The target was an RNA polymerase sigma-70 factor of the ECF subfamily from Chitinophaga, and the binder was a 67-residue minibinder.

Target sequence: MHNQQAIKDLFDSICQQDDMAAYQQLFGIMEAPLIAFIKALVGAEEVAEELYSDLFVKIWARRHTLPAAVQPRNYIYTMARNLALDFLKKERHLHSIEFNDIDPLLVQDQSPTPEEQVISKEMIRKIESAINILPARCRLIFKMVKEDGFKYKEVAALLGISVNTVEVQMSIALKKVAASVKFKTLA

Starting binder: SELHEIVEEIMDGLYEIVKETAEKIFDENPGLSEELFYKIGEAFNGILDVLDETERELNELVDEIEQ

Backbone model:
């Protein structure tokens, strides 16, 4: 997990000092979460990788036009969303933006942020499995909130859905995760 | 406006019903298969999409009424 302050520090160095090392570092730390975000929208890993590269070309090109008060993480995600939506409009795939083609059994090797109380290796696997079998939109929302630290209102704005929908999706995700840990209590 | 508040109140009630229904289904069926859990979740995604669209359309109509 990479916090907003680390992203902001790198982004400020890029924008204020043309810092190529900070640019390369930002590219590296945002790659996994942003490719996952873009892939959830466009449905194809190879496309998401290309759009991620395009995103960072745009970040460098625009580095001098951003005010210091910009929230860089949210701004970068907004740029990523817009690139993904522009791609889908050209491909006439607006209906597939609902994540219908994402495999429900997709295995992700991303570490969850589990509660650290009395957690065994087996409990960690149960929590990861519960997250990985969530419907794709539900999983994306859950990761944005729990792993990336987005507030519900920010998620709603980025995904073009209501805050109420974010709340319902988080309720479903939390119920699934809670159910996975209840088995340990009964055993 | 008063009409926007009425739309919001109705829509909040509908979202709450959807949330409570989903929670009840999962609370009462802890042994759901992974495939069935996913299909139920996708059905609720569809319902939420309809609610989001309906709320947007109602607010647009209220805007036209209040022009």
């Amino acid at each position: 997990m990479h916090n907003q302050q680390a992203i902001k520090d790198l982004f400020d160095s890029i924008c204020q000092q043309d810092d190529m090392a900070a640019y390369q570092q930002l590219f590296g730390i945002m790659e996994a979460p942003l490719i996952a975000f873009i892939k959830a929208l466009v449905g194809a890993e190879e496309v998401a990788e290309e759009l991620y590269s395009d995103l960072f070309v745009k970040i460098w090109a625009r580095r001098h036009t951003l005010p210091a008060a910009v929230q860089p993480r949210n701004y970068i995600y907004t740029m990523a969303r817009n690139l993904a939506l522009d791609f889908l409009k050209k491909e006439r795939h607006l209906h597939s933006i609902e994540f219908n083609d994402i495999d429900p059994l997709l295995v992700q090797d991303q570490s969850p942020t589990p509660e650290e109380q009395v957690i065994s290796k087996e409990m960690i696997r149960k929590i990861e499995s519960a997250i990985n079998i969530l419907p794709a939109r539900c999983r994306l929302i859950f990761k944005m909130v729990k792993e990336d630290g987005f507030k519900y209102k920010e998620v709603a704005a980025l995904l073009g859905i209501s805050v109420n929908t974010v709340e319902v999706q988080m309720s479903i995700a939390l119920k699934k995760v809670a159910a996975s840990v209840k088995f340990k209590t009964l055993a | 406006s008063e009409l926007h508040e009425i739309v919001e109140e109705i829509m909040d009630g509908l979202y709450e019903i959807v949330k409570e229904t989903a929670e009840k289904i999962f609370d009462e069926n802890p042994g759901l298969s992974e495939e069935l859990f996913y299909k139920i979740g996708e059905a609720f995604n569809g319902i939420l999409d309809v609610l989001d669209e309906t709320e947007r359309e109602l607010n647009e109509l209220v805007d036209e009424i209040e022009q």

The site lay mainly on the target's helices, including I133, R137 and a stretch from N164 to F183, with loop residues such as P135 and S162 alongside. Two binder helices faced it. All structures and binding effects described here were computed, not measured. Each variant was built from, and compared with, the best design so far, called the parent sequence.

## Variant 1: position 48

The variant with L to I at position 48 was predicted to bind the target worse. The binder's L48, in helix 2, had rested against the target's T165, V168 and Q169, whereas the variant could not be placed reliably. Isoleucine is equally hydrophobic but branches closer to the backbone, so shape probably mattered here.

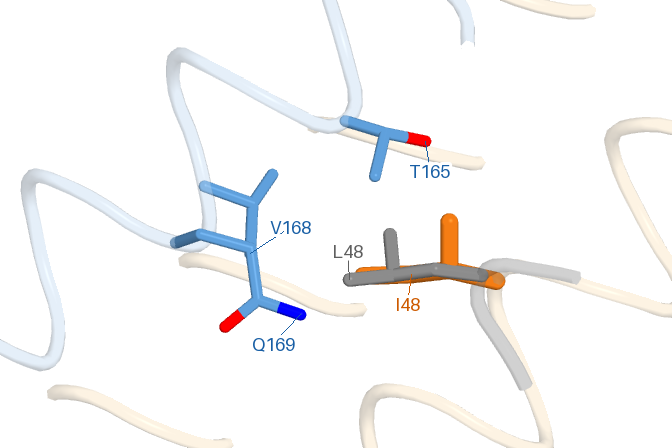
L to I at position 48, overlaid on the parent's pose near T165, V168 and Q169, with the old side chain gray, the new one orange and target residues blue. These views use one predicted model apiece and draw its polar contacts as dashes; only those that persist from model to model count as bonds in the text.

## Variant 2: position 15

With Y to N at position 15, the binder was a weaker predicted hit than the parent sequence. Its Y15, in helix 1, had hydrogen-bonded to the target's S162 and leaned on N164. The variant's placement was uncertain, perhaps because asparagine lacks tyrosine's reach and broad ring.

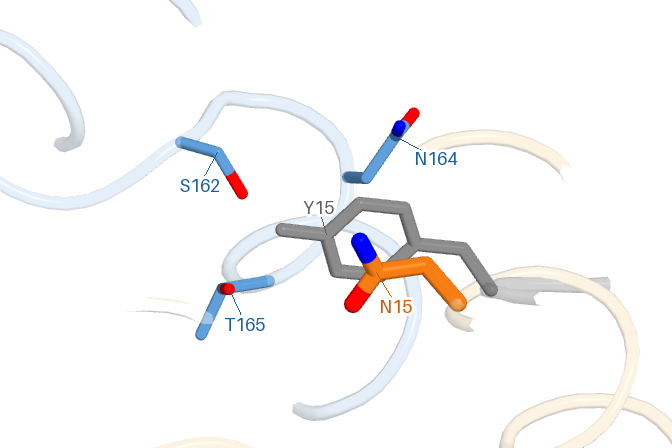
Y to N at position 15, near the target's S162, N164 and T165.

## Variant 3: position 15

Next came Y to E at position 15, and predicted affinity worsened. No dependable binding mode emerged. Glutamate is longer than asparagine and can accept hydrogen bonds, but polarity alone apparently could not replace the tyrosine against the target's S162 and N164.

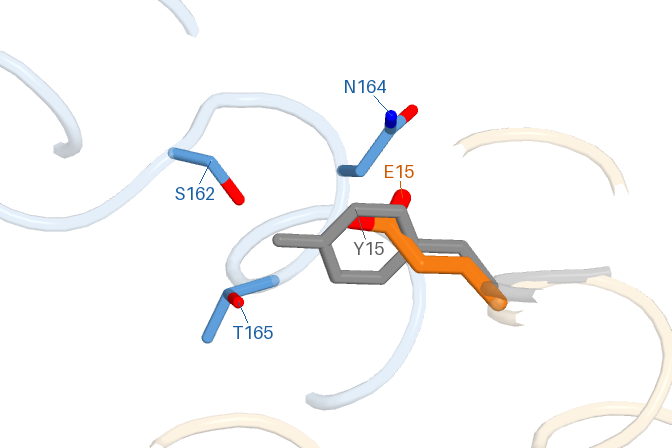
Y to E at position 15, overlaid on the parent's pose near S162, N164 and T165.

## Variant 4: position 37

The variant with F to W at position 37 was predicted to bind better and became the parent sequence. In helix 2, phenylalanine had contacted the target's L134 and K176; tryptophan retained only K176. The contacts alone did not explain the gain, although a larger ring may cover more of the lysine's hydrocarbon stem.

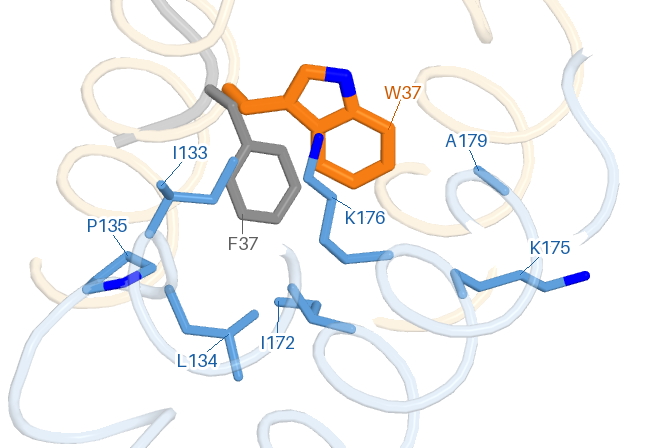
F to W at position 37, with target residues including I133, L134, K175 and K176.

## Variant 5: positions 42 and 45

With E to Y at position 42 and N to Q at position 45, the binder was a stronger predicted hit, and both helix 2 substitutions were carried forward. Y42 kept the glutamate's contact with the target's P135 and added a hydrogen bond to N100. Q45 lay against R137, without the asparagine's backbone hydrogen bond to that residue or its bond to Q169. Aromatic rings often sit well on proline, but neither substitution could be credited separately.

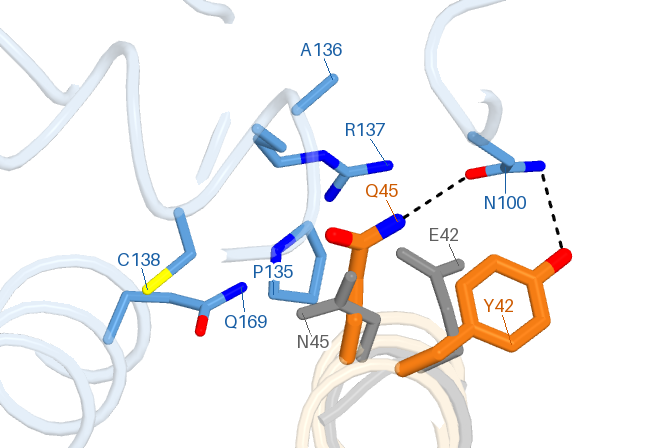
E to Y at position 42 and N to Q at position 45, near the target's N100, P135, R137 and Q169.

## Variant 6: positions 30 and 48

After P to K at position 30 and L to F at position 48, predicted affinity fell sharply, and the complex became uncertain. The binder's loop residue P30 had only grazed the target's F183, while L48 had been well seated. Phenylalanine may have fitted poorly against T165, V168 and Q169, though the loop change could also have contributed.

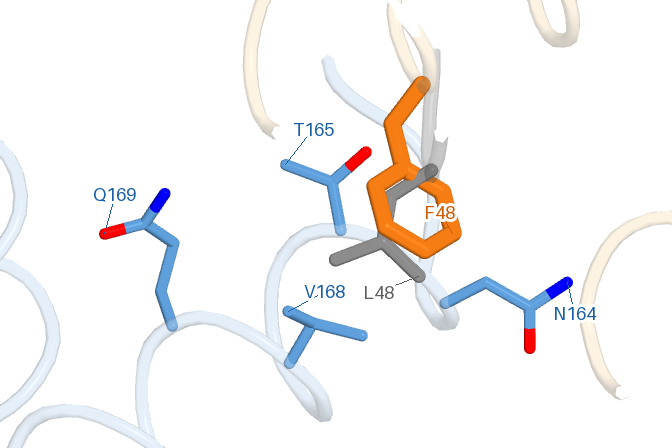
L to F at position 48, near the target's N164, T165, V168 and Q169.

## Variant 7: positions 27 and 42

The variant with D to P at position 27 and Y to F at position 42 was predicted to bind far worse, with no trustworthy placement. Proline removed the charge that had formed a salt bridge with the target's K175, and could have distorted helix 1. Phenylalanine lacked the hydroxyl available for bonding to N100. Their separate costs remained unknown.

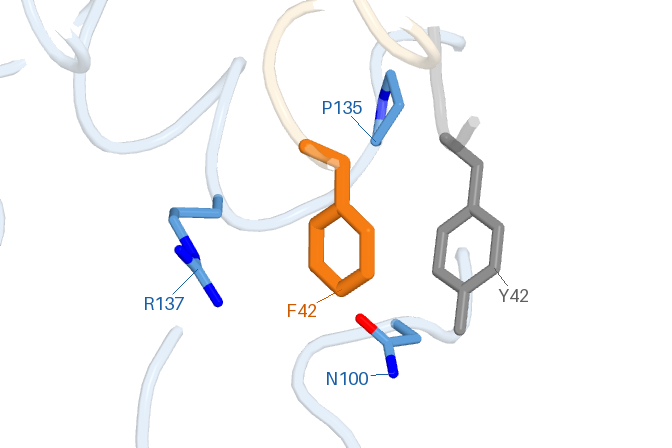
Y to F at position 42, overlaid on the parent's pose near N100, P135 and R137.

## Variant 8: positions 30 and 38

With P to N at position 30 and Y to V at position 38, the binder was a comparable predicted hit, and the parent sequence was retained. N30 made no lasting target contact. Y38, in helix 2, had covered the target's L134 and P135, whereas valine only brushed I133 and P135. The binder's W37 gained contacts with L134 and I172, possibly compensating.

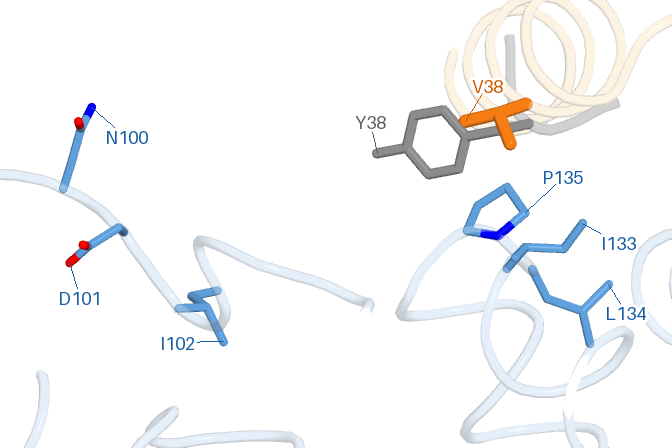
Y to V at position 38, with target residues including I133, L134 and P135.

## Variant 9: position 15

Following Y to L at position 15, predicted affinity dropped steeply, and the binder could not be positioned with confidence. Leucine offered hydrophobic bulk for the target's N164 but no side-chain hydrogen bond for S162. Together with the asparagine and glutamate results, this suggested that the position needed tyrosine's combination of ring and polar tip.

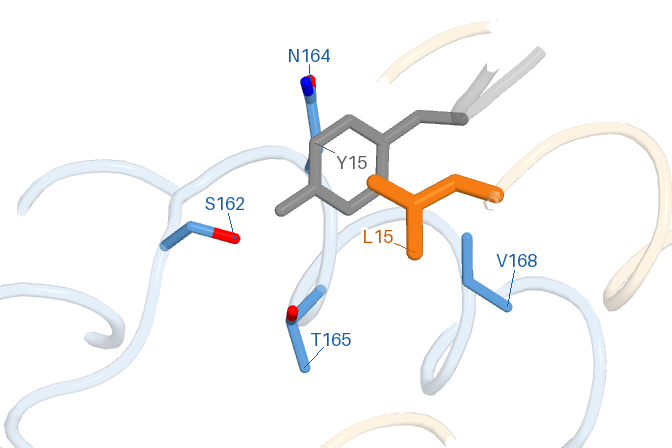
Y to L at position 15, near the target's S162, N164, T165 and V168.

## Variant 10: positions 30 and 48

The variant with P to N at position 30 and L to N at position 48 was predicted to bind far worse and lacked a reliable pose. Because N30 had been tolerated in variant 8, suspicion fell on N48. A polar amide would poorly replace leucine against the target's V168 and the carbon atoms of T165 and Q169.

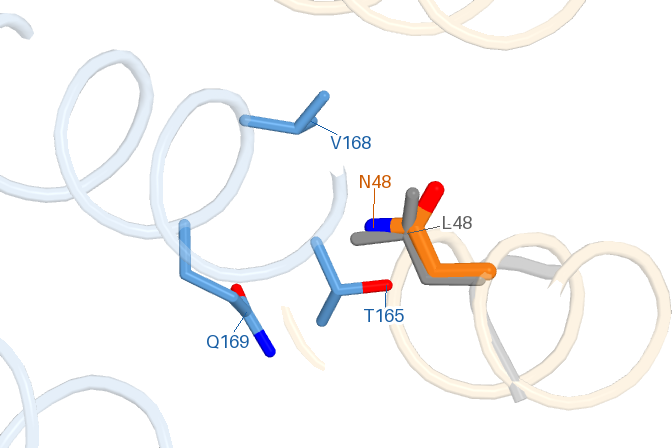
L to N at position 48, overlaid on the parent's pose near T165, V168 and Q169.

## Variant 11: position 26

With F to K at position 26, the binder was a much weaker predicted hit. Its F26, in helix 1, had pressed against the target's I172; with lysine, the binding mode was unresolved. The substitution probably sacrificed hydrophobic contact while bringing positive charge near the target's K175 and K176.

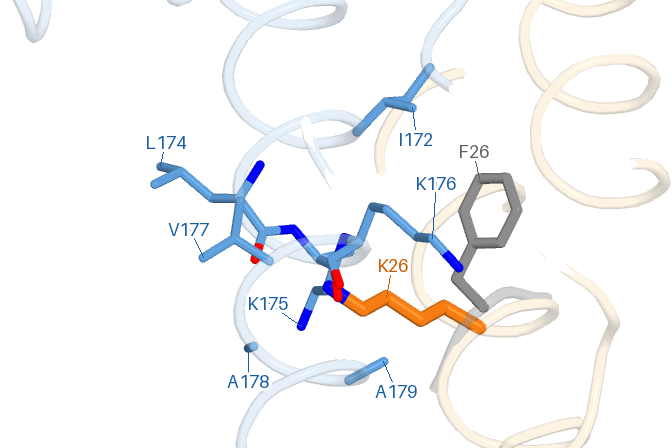
F to K at position 26, overlaid on the parent's pose near I172, K175 and K176.

## Variant 12: positions 19 and 48

After K to E at position 19 and L to F at position 48, predicted affinity was greatly reduced, and no convincing complex emerged. The binder's K19, in helix 1, had lain along the target's V168 and S171, which a shorter, acidic side chain might cover less well. However, F48 had already accompanied a large loss, so the charge reversal could not be judged separately.

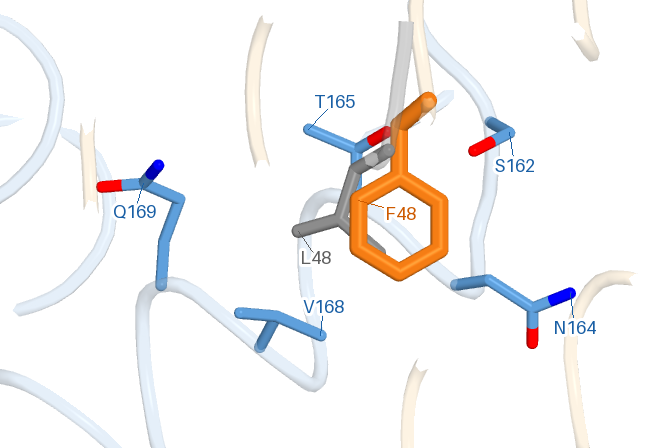
L to F at position 48, with target residues including T165, V168 and Q169.

## Variant 13: positions 19 and 27

The variant with K to T at position 19 and D to L at position 27 was predicted to bind far worse, its placement again doubtful. Threonine lacked the long stem that had reached the target's V168 and S171, and leucine could not form a salt bridge with K175. Either loss might have been responsible.

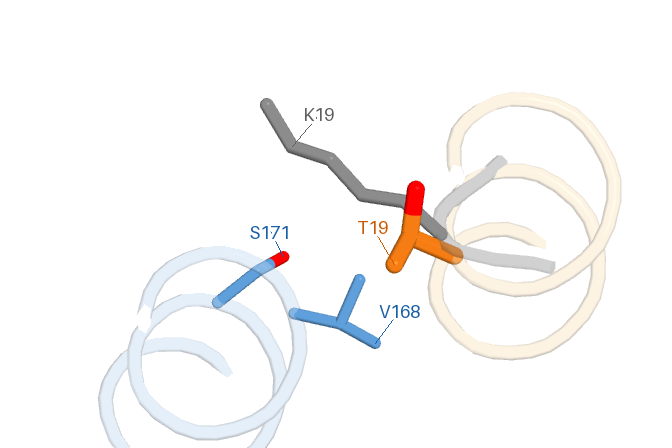
K to T at position 19, overlaid on the parent's pose near V168 and S171.

## Variant 14: positions 34 and 41

With E to D at position 34 and G to S at position 41, the binder was a stronger predicted hit and became the parent sequence. D34 preserved contact with the target's I133 and gained a salt bridge to K176. S41 nestled against P135, which glycine had hardly reached. Better charge placement and a filled gap were both plausible contributions from these helix 2 substitutions.

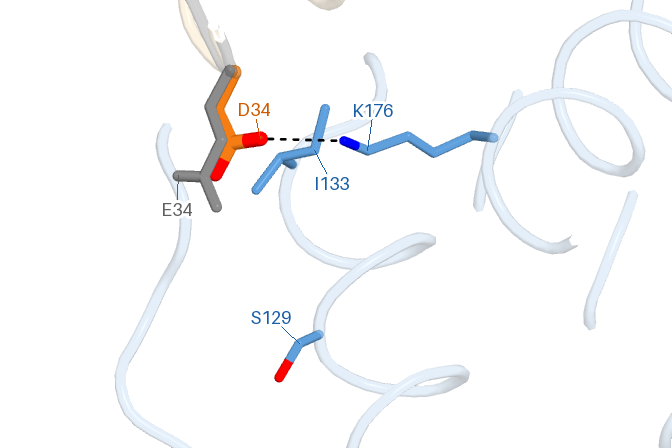
E to D at position 34, near the target's S129, I133 and K176.

## Variant 15: positions 18 and 38

Following V to L at position 18 and Y to L at position 38, predicted affinity worsened, so neither was kept. In helix 1, L18 lost valine's faint contact with the target's V168. L38 retained P135 but gave up the tyrosine's contacts with P104 and L134, while the binder's E23 gained packing against S171. Reduced coverage may have hurt, but valine had been tolerated at position 38, leaving the cause unsettled.

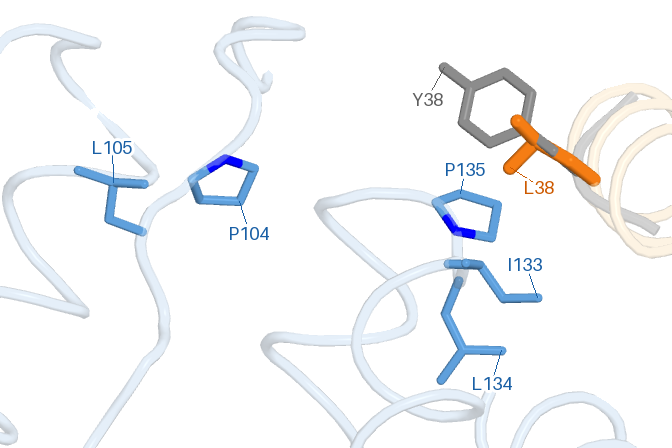
Y to L at position 38, with target residues including P104, L134 and P135.

## What the target wants

The best design was variant 14, predicted to bind far better than the starting binder. It carried D34, W37, S41, Y42 and Q45.

Final binder: SELHEIVEEIMDGLYEIVKETAEKIFDENPGLSDELWYKISYAFQGILDVLDETERELNELVDEIEQ

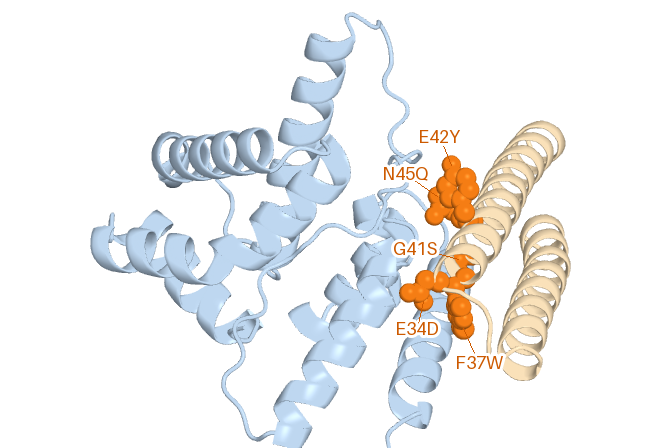
The final complex, with the target pale blue, the binder pale orange and side chains that differ from the start as orange spheres.

In this confidently modelled complex, the binder's W37 contacted the target's I133, K175 and K176. Q45 hydrogen-bonded to Q169, and Y42 remained against P135 without its bond to N100.

The predictions favored a binder with tyrosine at position 15 for the target's S162 and N164, phenylalanine at 26 for I172, and leucine at 48 for T165, V168 and Q169. They also favored tryptophan over phenylalanine at 37 and, as pairs, Y42 with Q45 and D34 with S41. Acidic binder residues at 27, 34 and 49 matched the target's K175, K176 and R137, while D12 and D52 supplied untested hydrogen bonds around S162, N164 and T165.

The predictions argued against replacing the binder's Y15, putting positive charge at 26, or changing the shape or polarity of L48. Keeping K19 and D27 looked prudent, although they were altered only in paired substitutions. Positions 30 and 38 tolerated one joint change, without predicted benefit.